Antibody Fv variants modelled against parvalbumin

Target, parvalbumin: MSLTSILSADAIDCALKDCQAPDSFSPKKFFQLCGMTKKSPQDVKNIFNILDNDASGFIEEDELKFFLQRFSGGARVLTDKETKAFLAAADDDSDGKIGAEEFQAMVLS

Starting heavy-chain and light-chain variable domains: VH: EVQLVQSGAEVKKPGASVKVSCKASGYFALVLPIHWVRQAPGQGLEWIGGIYANRGRTFYRRKFQGRVTMTADTSTSTVYMELSSLRSEDTAVYYCARKAIFVVGFSYWGQGTLVTVSS VL: DVQVTQSPSSLSASVGDRVTITCRSSESVTDKYGFHFLSWYLHKPGKAPQLLIYEASTRLSGVPDRFSGSGSGTDFTLTISSLQPEDFATYYCQQSKTLTRTFGQGTKVEIK

Predicted structure:
């Protein structure tokens, strides 16, 4: 299953253009622009599973910095500041990981 | 929205135990840990610990280690804090609290539960 | 545990006054990327605490802009630019960089 089977390619392009500049990435805004916020909880979980490259059940900090590249191979790497802010949004117990339920909550809440 | 509703006030004698409940309702209510914070009369806020029901983790402030036990019943979306060997200085209002996604502080608070320890 | 100390412990002020409260931690609550694990709360008797500011300076939605926060590292400040009648309360800072959360001892703001 690929991301373009769930999300519009045009919406993905729009979201990536919006955050091209370093330190301009906002997870909440990105999810809205790429159409994730309008998807079912199952669709969001399917997206999480695509993003979870090693099927560990978590997206870890070293994977998360490549977040945008999962949507387009030519996209930039997130800055360290953006990556930490993304983690801090959900990581209340400081384990450096985002699980499927935390990801669903980030997108759909 | 997440809402946290706590059990009612309790009066206990020294040496007894008290178990306070916190029912979490709303979308993704238990996705993040539920924390417990208390305020004794004339004192500030004091963090006790928390429970991450989804990951089976509890974490307690050292001061309370050995006297506090936090548990969860995910089927009813309810967490519990039990404090044993009660003393008069444990008289306080006890709050459950949770952060919101994207917010680093506690956005959601229960209404508080007064626990009075007197002889 | 990270020690968190507020100053002053209490103050008296009139409506319209500018109020400044400081918060100092025993070690940095700002990470190497500039993220501040410092929040401010308002607490009135008989009510649950209310989050005002997170990440040192970000107001929670619905918090009036007379409340502002600043600082980094170990030193943080909450400012109320023009005190209103509803602002008489006890204010707490809280660090959340460590798993063990710690609150300041509180600053009681009373009407003069």
């Amino acid at each position: 299953m690929s991301l373009t089977s769930i999300l519009s390619a045009d919406a993905i392009d729009c979201a990536l253009k919006d955050c091209q500049a370093p330190d301009s990435f906002s997870p909440k805004k990105f999810f809205q622009l790429c159409g994730m916020t309008k998807k079912s909880p199952q669709d969001v979980k399917n997206i999480f599973n695509i993003l979870d490259n090693d099927a560990s059940g978590f997206i870890e900090e070293d994977e998360l910095k490549f977040f945008l590249q999962r949507f387009s191979g030519g996209a930039r790497v997130l800055t360290d500041k953006e990556t930490k802010a993304f983690l801090a949004a959900a990581d209340d117990d400081s384990d450096g990981k985002i699980g499927a339920e935390e990801f669903q909550a980030m997108v759909l809440s | 929205e997440v809402q946290l509703v706590q059990s009612g006030a309790e009066v206990k004698k020294p040496g007894a135990s008290v178990k306070v409940s916190c029912k979490a309702s709303g979308y993704f209510a238990l996705v993040l840990p539920i924390h417990w914070v208390r305020q004794a009369p004339g004192q500030g806020l004091e963090w006790i610990g928390g429970i991450y029901a989804n990951r089976g983790r509890t974490f307690y402030r050292r001061k309370f280690q050995g006297r506090v036990t936090m548990t969860a019943d995910t089927s009813t979306s309810t967490v519990y804090m039990e404090l044993s060997s009660l003393r008069s200085e444990d008289t306080a209002v006890y709050y459950c609290a949770r952060k919101a996604i994207f917010v680093v502080g506690f956005s959601y608070w229960g209404q508080g539960t007064l626990v009075t320890v007197s002889s | 545990d990270v020690q968190v100390t507020q100053s002053p412990s209490s103050l008296s002020a009139s409506v319209g006054d500018r109020v400044t409260i400081t918060c100092r931690s025993s070690e940095s609550v700002t990470d190497k990327y500039g993220f501040h694990f410092l929040s401010w709360y308002l607490h009135k008797p008989g009510k649950a605490p209310q989050l005002l500011i997170y990440e040192a300076s970000t107001r929670l939605s619905g918090v009036p802009d007379r409340f502002s926060g600043s600082g980094s590292g170990t030193d943080f400040t909450l400012t109320i630019s023009s005190l209103q009648p509803e602002d008489f309360a006890t204010y707490y800072c809280q660090q959340s960089k460590t798993l063990t959360r710690t609150f300041g001892q509180g600053t009681k703001v009373e009407i003069k």

The site centres on an acidic target loop containing D92, D93 and D95. Helices flank it, one presenting target D80 to A90 and the other target E101 to L108. Numbering is sequential along each chain, not by an antibody scheme. All structures and binding changes are computed predictions rather than laboratory measurements. Each mutant is compared with the parent, the best design up to that point.

1. In terms of predicted binding, heavy-chain R55H with light-chain L99Y makes the binder far inferior to the parent. In the parent, the arginine forms salt bridges with target D93, D95 and E102, and the leucine rests against target D93. The mutant cannot be placed reliably. Loss of positive charge is a plausible cause, but the two mutations are not separated.

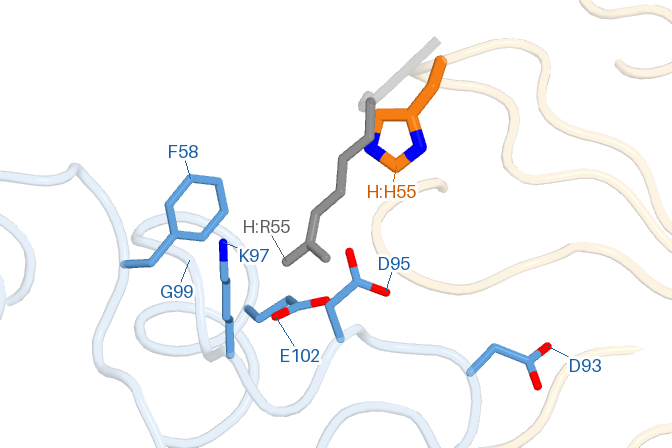
Heavy-chain R55H is shown with the old side chain in gray, the new one in orange, and target residues including D93, D95 and E102 in blue. Here and below, any dashes link polar atoms that lie close in one sampled model; only those that persist from model to model count as bonds in the text.

2. The predicted effect of heavy-chain P33R on binding is strongly negative. The proline lies against target D92, and the mutant has no dependable binding geometry. Although arginine complements the loop's charge, it may be too large here or may disturb a backbone shape that proline maintains.

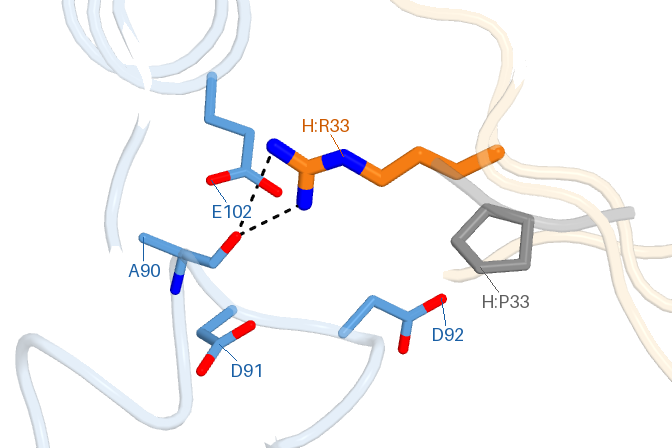
Heavy-chain P33R is shown near target A90, D91, D92 and E102.

3. Heavy-chain R57K yields a binder expected to grip the target about as firmly as the parent, which is retained. Lysine loses the arginine's packing against target D93 but preserves the salt bridge, suggesting that either positive side chain can serve.

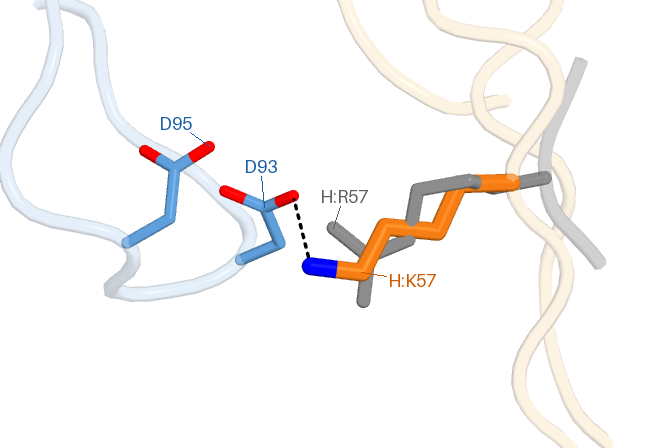
Heavy-chain R57K is shown with target D93 and D95.

4. For modelled binding, heavy-chain F28I with heavy-chain A29S is far inferior to the parent. The phenylalanine covers target Q104, A105 and L108, whereas the alanine makes no consistent contact. No reliable complex emerges. Removing a broad ring from the helix surface may be responsible, though the serine could contribute.

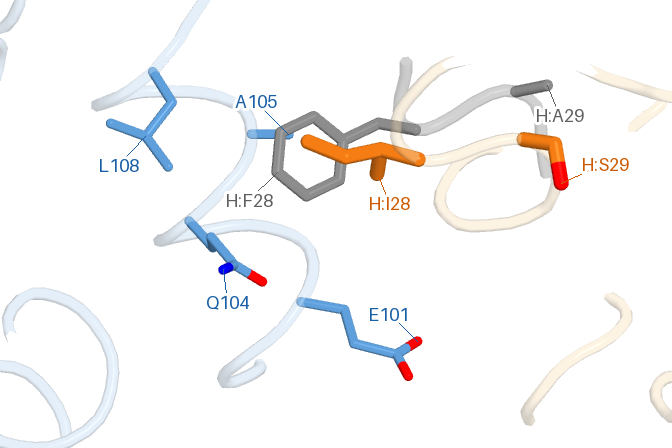
Heavy-chain F28I and A29S are shown with target Q104, A105 and L108.

5. The computed effect of heavy-chain F28H on binding is strongly negative. Histidine puts a smaller, more polar ring in place of the one covering target Q104, A105 and L108, and the binder's placement is again uncertain. This patch appears to prefer a large hydrophobic face.

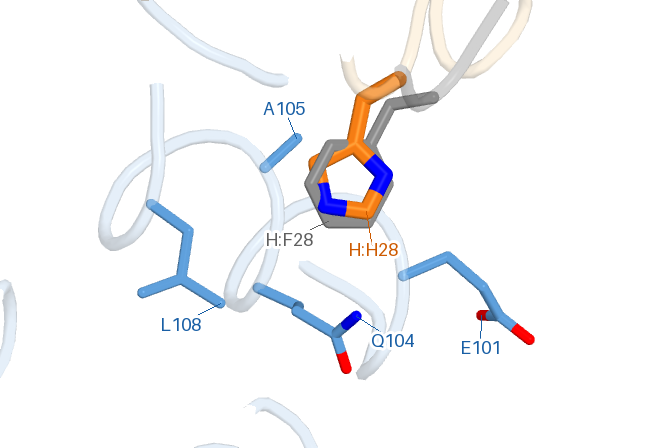
Heavy-chain F28H is shown beside target Q104, A105 and L108.

6. Heavy-chain K99F with light-chain Y33S yields a binder predicted to grip more firmly, and it becomes the parent. Phenylalanine still touches target D92 but lacks the lysine's hydrogen bond to the target A89 backbone. Serine keeps the tyrosine's contacts with target D80 and K81 while releasing K84. That target lysine now forms a salt bridge with light-chain D31 and meets light-chain F35, and heavy-chain V104 reaches target A88. This comparison alone cannot apportion the gain.

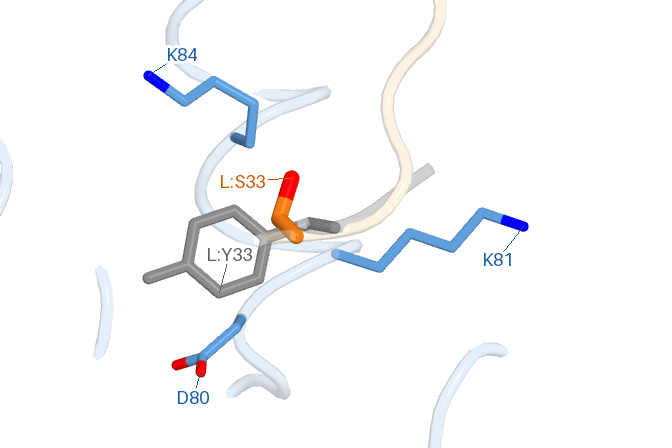
Light-chain Y33S is shown with target D80, K81 and K84.

7. In terms of expected binding, heavy-chain R55Y with light-chain R101N leaves the binder far inferior to the parent. Heavy-chain R55 pairs with the target's acidic cluster, while light-chain R101 holds target D92 by a salt bridge and a backbone hydrogen bond. The mutant has no trustworthy placement, plausibly because two countercharges to the loop disappear together.

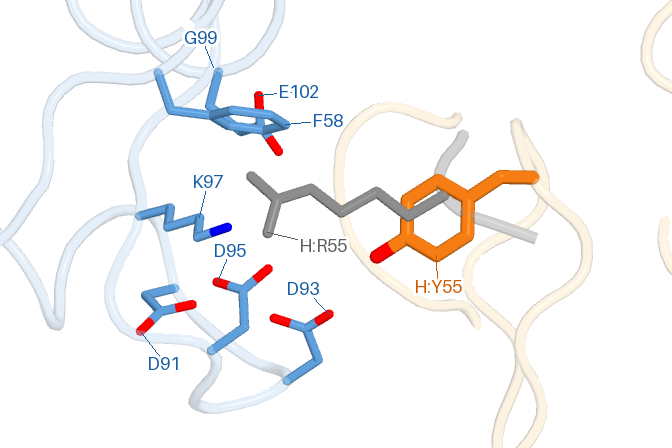
Heavy-chain R55Y, overlaid on the parent's pose, is shown with target D93, D95 and E102.

8. The predicted effect of light-chain F37W on binding is roughly neutral, and the parent stands. The larger ring keeps contact with target K84 and extends to A88, and heavy-chain R57 gains packing against target D93. Loss of the salt bridge between light-chain D31 and target K84 may offset these additions.

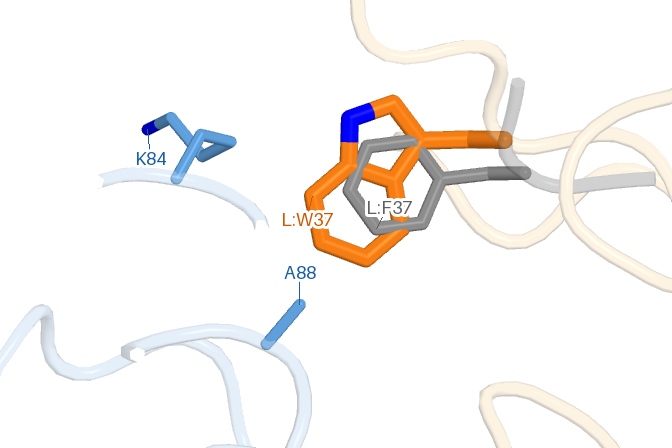
Light-chain F37W is shown beside target K84 and A88.

9. The reversion heavy-chain F99K yields a binder modelled to hold the target more firmly, and it is carried forward. Lysine maintains contact with target D92 and restores the hydrogen bond to the target A89 backbone, which a phenylalanine side chain cannot donate. Heavy-chain R57 also settles against target D93. Only light-chain Y33S now differs from the start, so it evidently accounts for the gain in mutant 6.

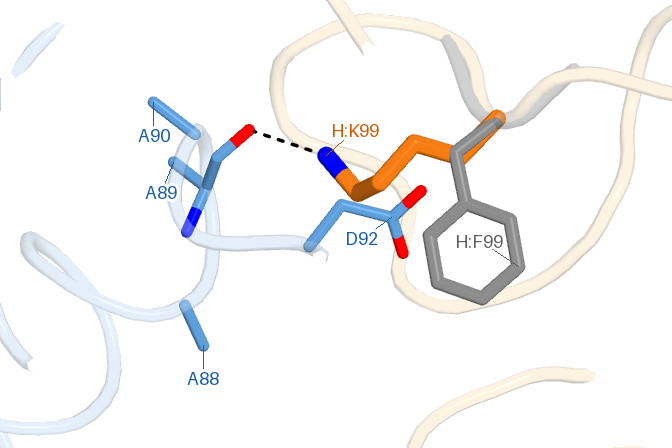
Heavy-chain F99K is shown with target A88, A89, A90 and D92.

10. In predicted binding, heavy-chain Y52H with light-chain F37W is superior to the parent and replaces it. Histidine stays against target D93 and hydrogen-bonds to it, whereas tyrosine bonds to target E102. Tryptophan again spans target K84 and A88, and heavy-chain P33 gains contact with target D93. Salt bridges from heavy-chain R55 to target D93 and from light-chain D31 to target K84 are lost, as is the contact of light-chain S33 with target K81. The neutral result of mutant 8 points toward the histidine or the combination, although that mutant has a different parent.

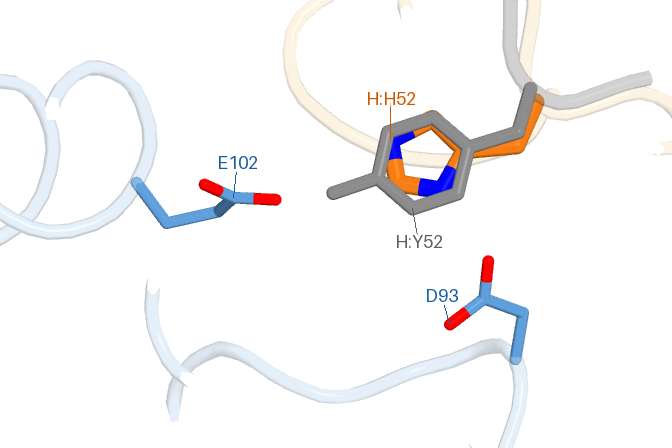
Heavy-chain Y52H is shown with target D93 and E102.

11. The computed effect of heavy-chain H35N with light-chain L99A on binding is negative. Asparagine preserves the hydrogen bond to target D92, but alanine falls short of target D93, which leucine touches. Packing also lapses between heavy-chain H52 and target D93, and between heavy-chain F102 and target P27. A looser fit around the loop may explain the decline, though neither mutation is isolated.

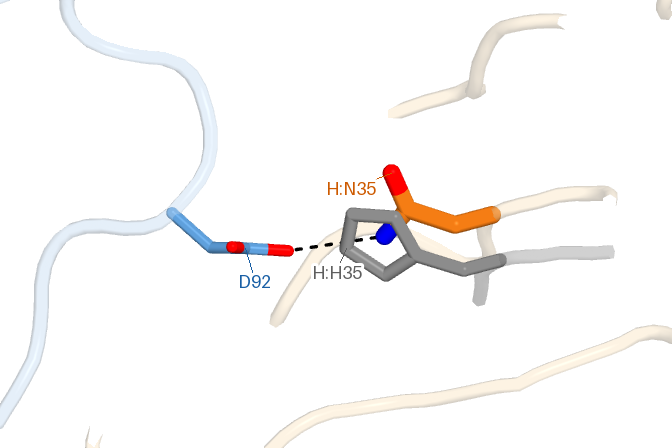
Heavy-chain H35N is shown beside target D92.

12. Heavy-chain H52N with heavy-chain R57K yields a binder expected to grip about as firmly, so the parent remains. Asparagine keeps the hydrogen bond to target D93 without the packing, and lysine trades the arginine's contacts with that residue for a salt bridge to target D95. Heavy-chain R55 gains a hydrogen bond to the target K97 backbone, while heavy-chain P33 loses its contact with target D93 and heavy-chain N54 its bond to target E101. The loop seems to accept alternative polar networks.

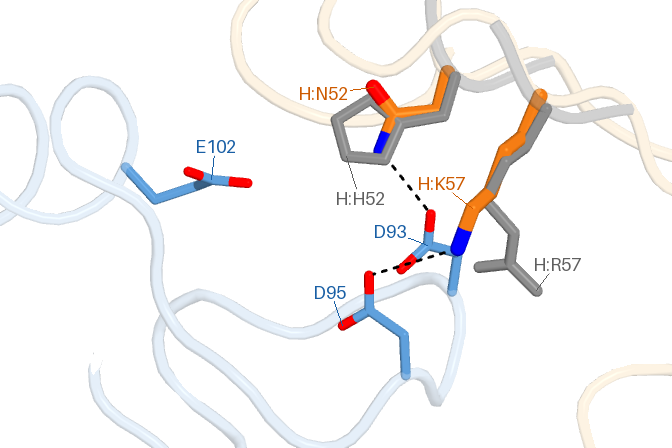
Heavy-chain H52N and R57K are shown with target D93, D95 and E102.

13. In terms of modelled binding, heavy-chain H52S with light-chain V29L is on par with the parent and is not adopted. Serine only grazes target D93, and neither light-chain side chain consistently reaches the target. Heavy-chain P33 and F59 lose contact with target D93. In possible compensation, heavy-chain N54 switches its hydrogen bond from target E101 to E102, and heavy-chain R55 bonds to the target K97 backbone. The histidine's own bond thus appears dispensable.

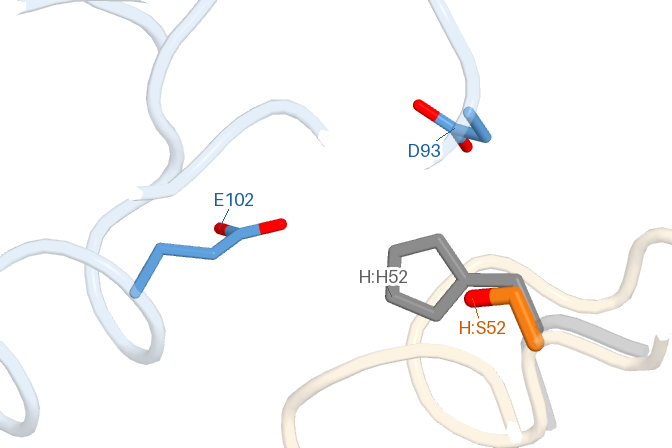
Heavy-chain H52S is shown near target D93 and E102.

14. The predicted effect of heavy-chain R55K with light-chain R101I on binding is strongly negative. Lysine loses contact with target F58 but forms salt bridges with target D93, D95 and E102. Isoleucine forfeits both the salt bridge and the backbone hydrogen bond to target D92. Target D93 also loses packing from heavy-chain P33 and F59 and its bond to heavy-chain H52. Because lysine conserves the charge, the light-chain mutation is the likelier cause, though it is not tested alone.

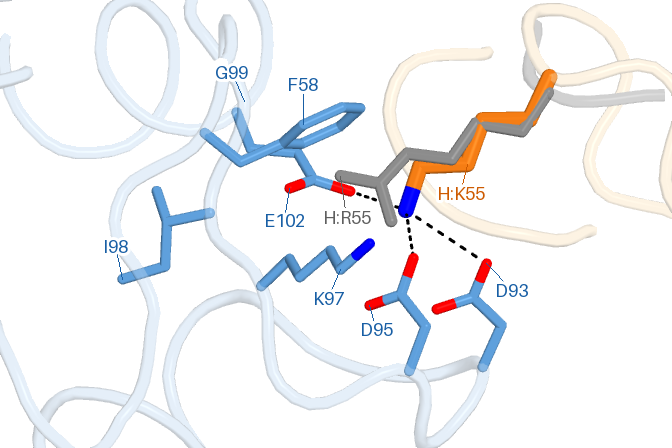
Heavy-chain R55K is shown with target F58, D93, D95 and E102.

15. Light-chain S33Y yields a binder predicted to grip less firmly than the parent. Serine touches only target D80, whereas tyrosine also reaches K81 and K84. However, light-chain F35 loses target K84 and A88, and light-chain W37 loses target K84. The bulky ring apparently makes its contacts at the expense of more useful ones by its neighbours.

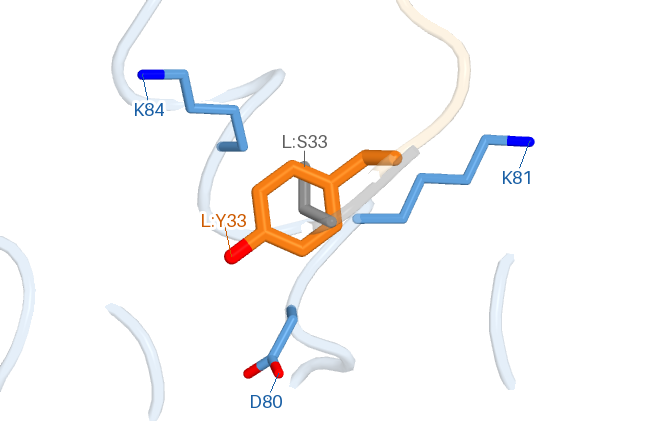
Light-chain S33Y is shown beside target D80, K81 and K84.

16. For computed binding, heavy-chain F28M with heavy-chain F102V makes the binder far inferior to the parent. Methionine retains target Q104 and A105 and adds E101, but leaves L108 and S109. Valine keeps the backbone hydrogen bond to target A89 yet loses all the ring's packing against target P27, K28, F31, A89 and M106. New contacts from heavy-chain Y27 to target Q104 and S109 do not compensate. Losing either ring, or both, could underlie the drop.

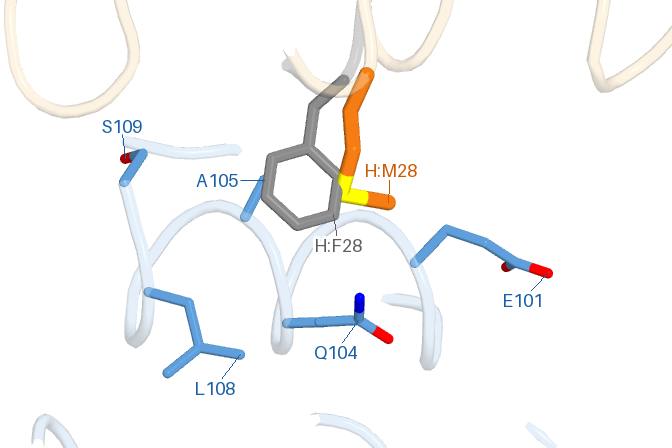
Heavy-chain F28M is shown with target E101, Q104, A105, L108 and S109.

17. The expected effect of heavy-chain L32I with light-chain S33T on binding is negative. Isoleucine keeps target A90 and adds D92, while threonine keeps target D80 and adds K84. Elsewhere, heavy-chain F28 loses target S109, heavy-chain V31 loses target A105, and light-chain E55 loses its salt bridge to target K81. Both new side chains branch near the backbone and may shift their neighbours, but their separate roles are unresolved.

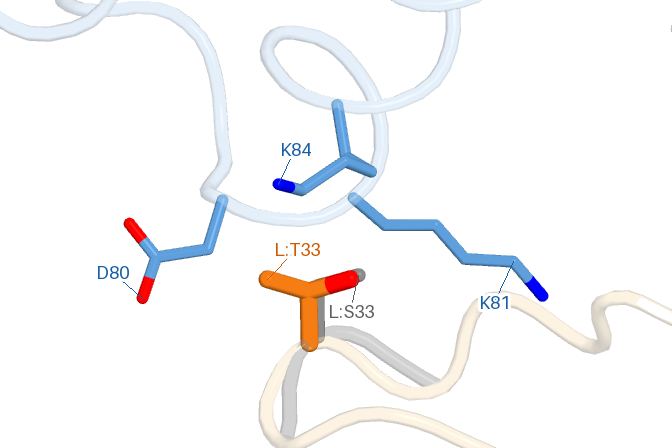
Light-chain S33T is shown near target D80, K81 and K84.

Mutant 10 is the best design overall, carrying heavy-chain Y52H and light-chain Y33S and F37W. Its predicted binding is far better than that of the start, and its interface is modelled with moderate confidence.

Final sequence: VH: EVQLVQSGAEVKKPGASVKVSCKASGYFALVLPIHWVRQAPGQGLEWIGGIHANRGRTFYRRKFQGRVTMTADTSTSTVYMELSSLRSEDTAVYYCARKAIFVVGFSYWGQGTLVTVSS VL: DVQVTQSPSSLSASVGDRVTITCRSSESVTDKSGFHWLSWYLHKPGKAPQLLIYEASTRLSGVPDRFSGSGSGTDFTLTISSLQPEDFATYYCQQSKTLTRTFGQGTKVEIK

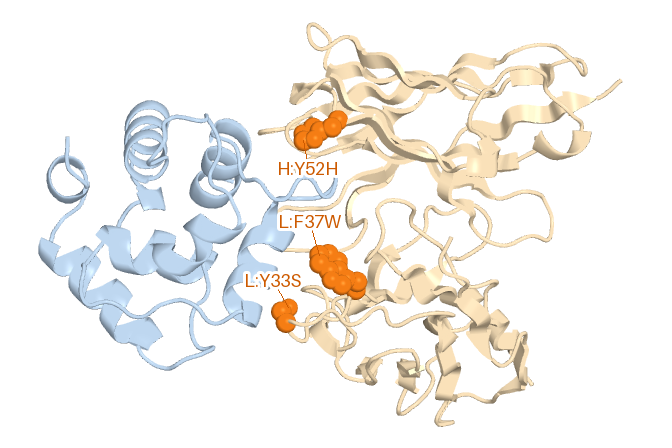
The whole final complex is shown with the target in pale blue, the binder in pale orange, and side chains that differ from the start as orange spheres.

At the target's acidic loop, the predictions favor positive charges and hydrogen-bond donors. Light-chain R101 and heavy-chain H35 engage target D92, heavy-chain R55 pairs with target D95 and E102, and arginine or lysine serves at heavy-chain 57. Lysine is preferred to phenylalanine at heavy-chain 99, where it bonds to the target A89 backbone. Histidine suits heavy-chain 52, with asparagine and serine tolerated in the combinations tested.

On the helices, the predictions favor large hydrophobic rings, with heavy-chain F28 over target A105 and L108 and heavy-chain F102 against target P27, F31 and M106. They also favor a small serine at light-chain 33, which appears to leave target K84 accessible to the aromatic side chains at light-chain 35 and 37. They disfavor arginine in place of heavy-chain P33, histidine at heavy-chain 28 and tyrosine at light-chain 33, along with combinations that remove loop-facing positive charge, shorten light-chain L99 or replace the rings of heavy-chain F28 and F102.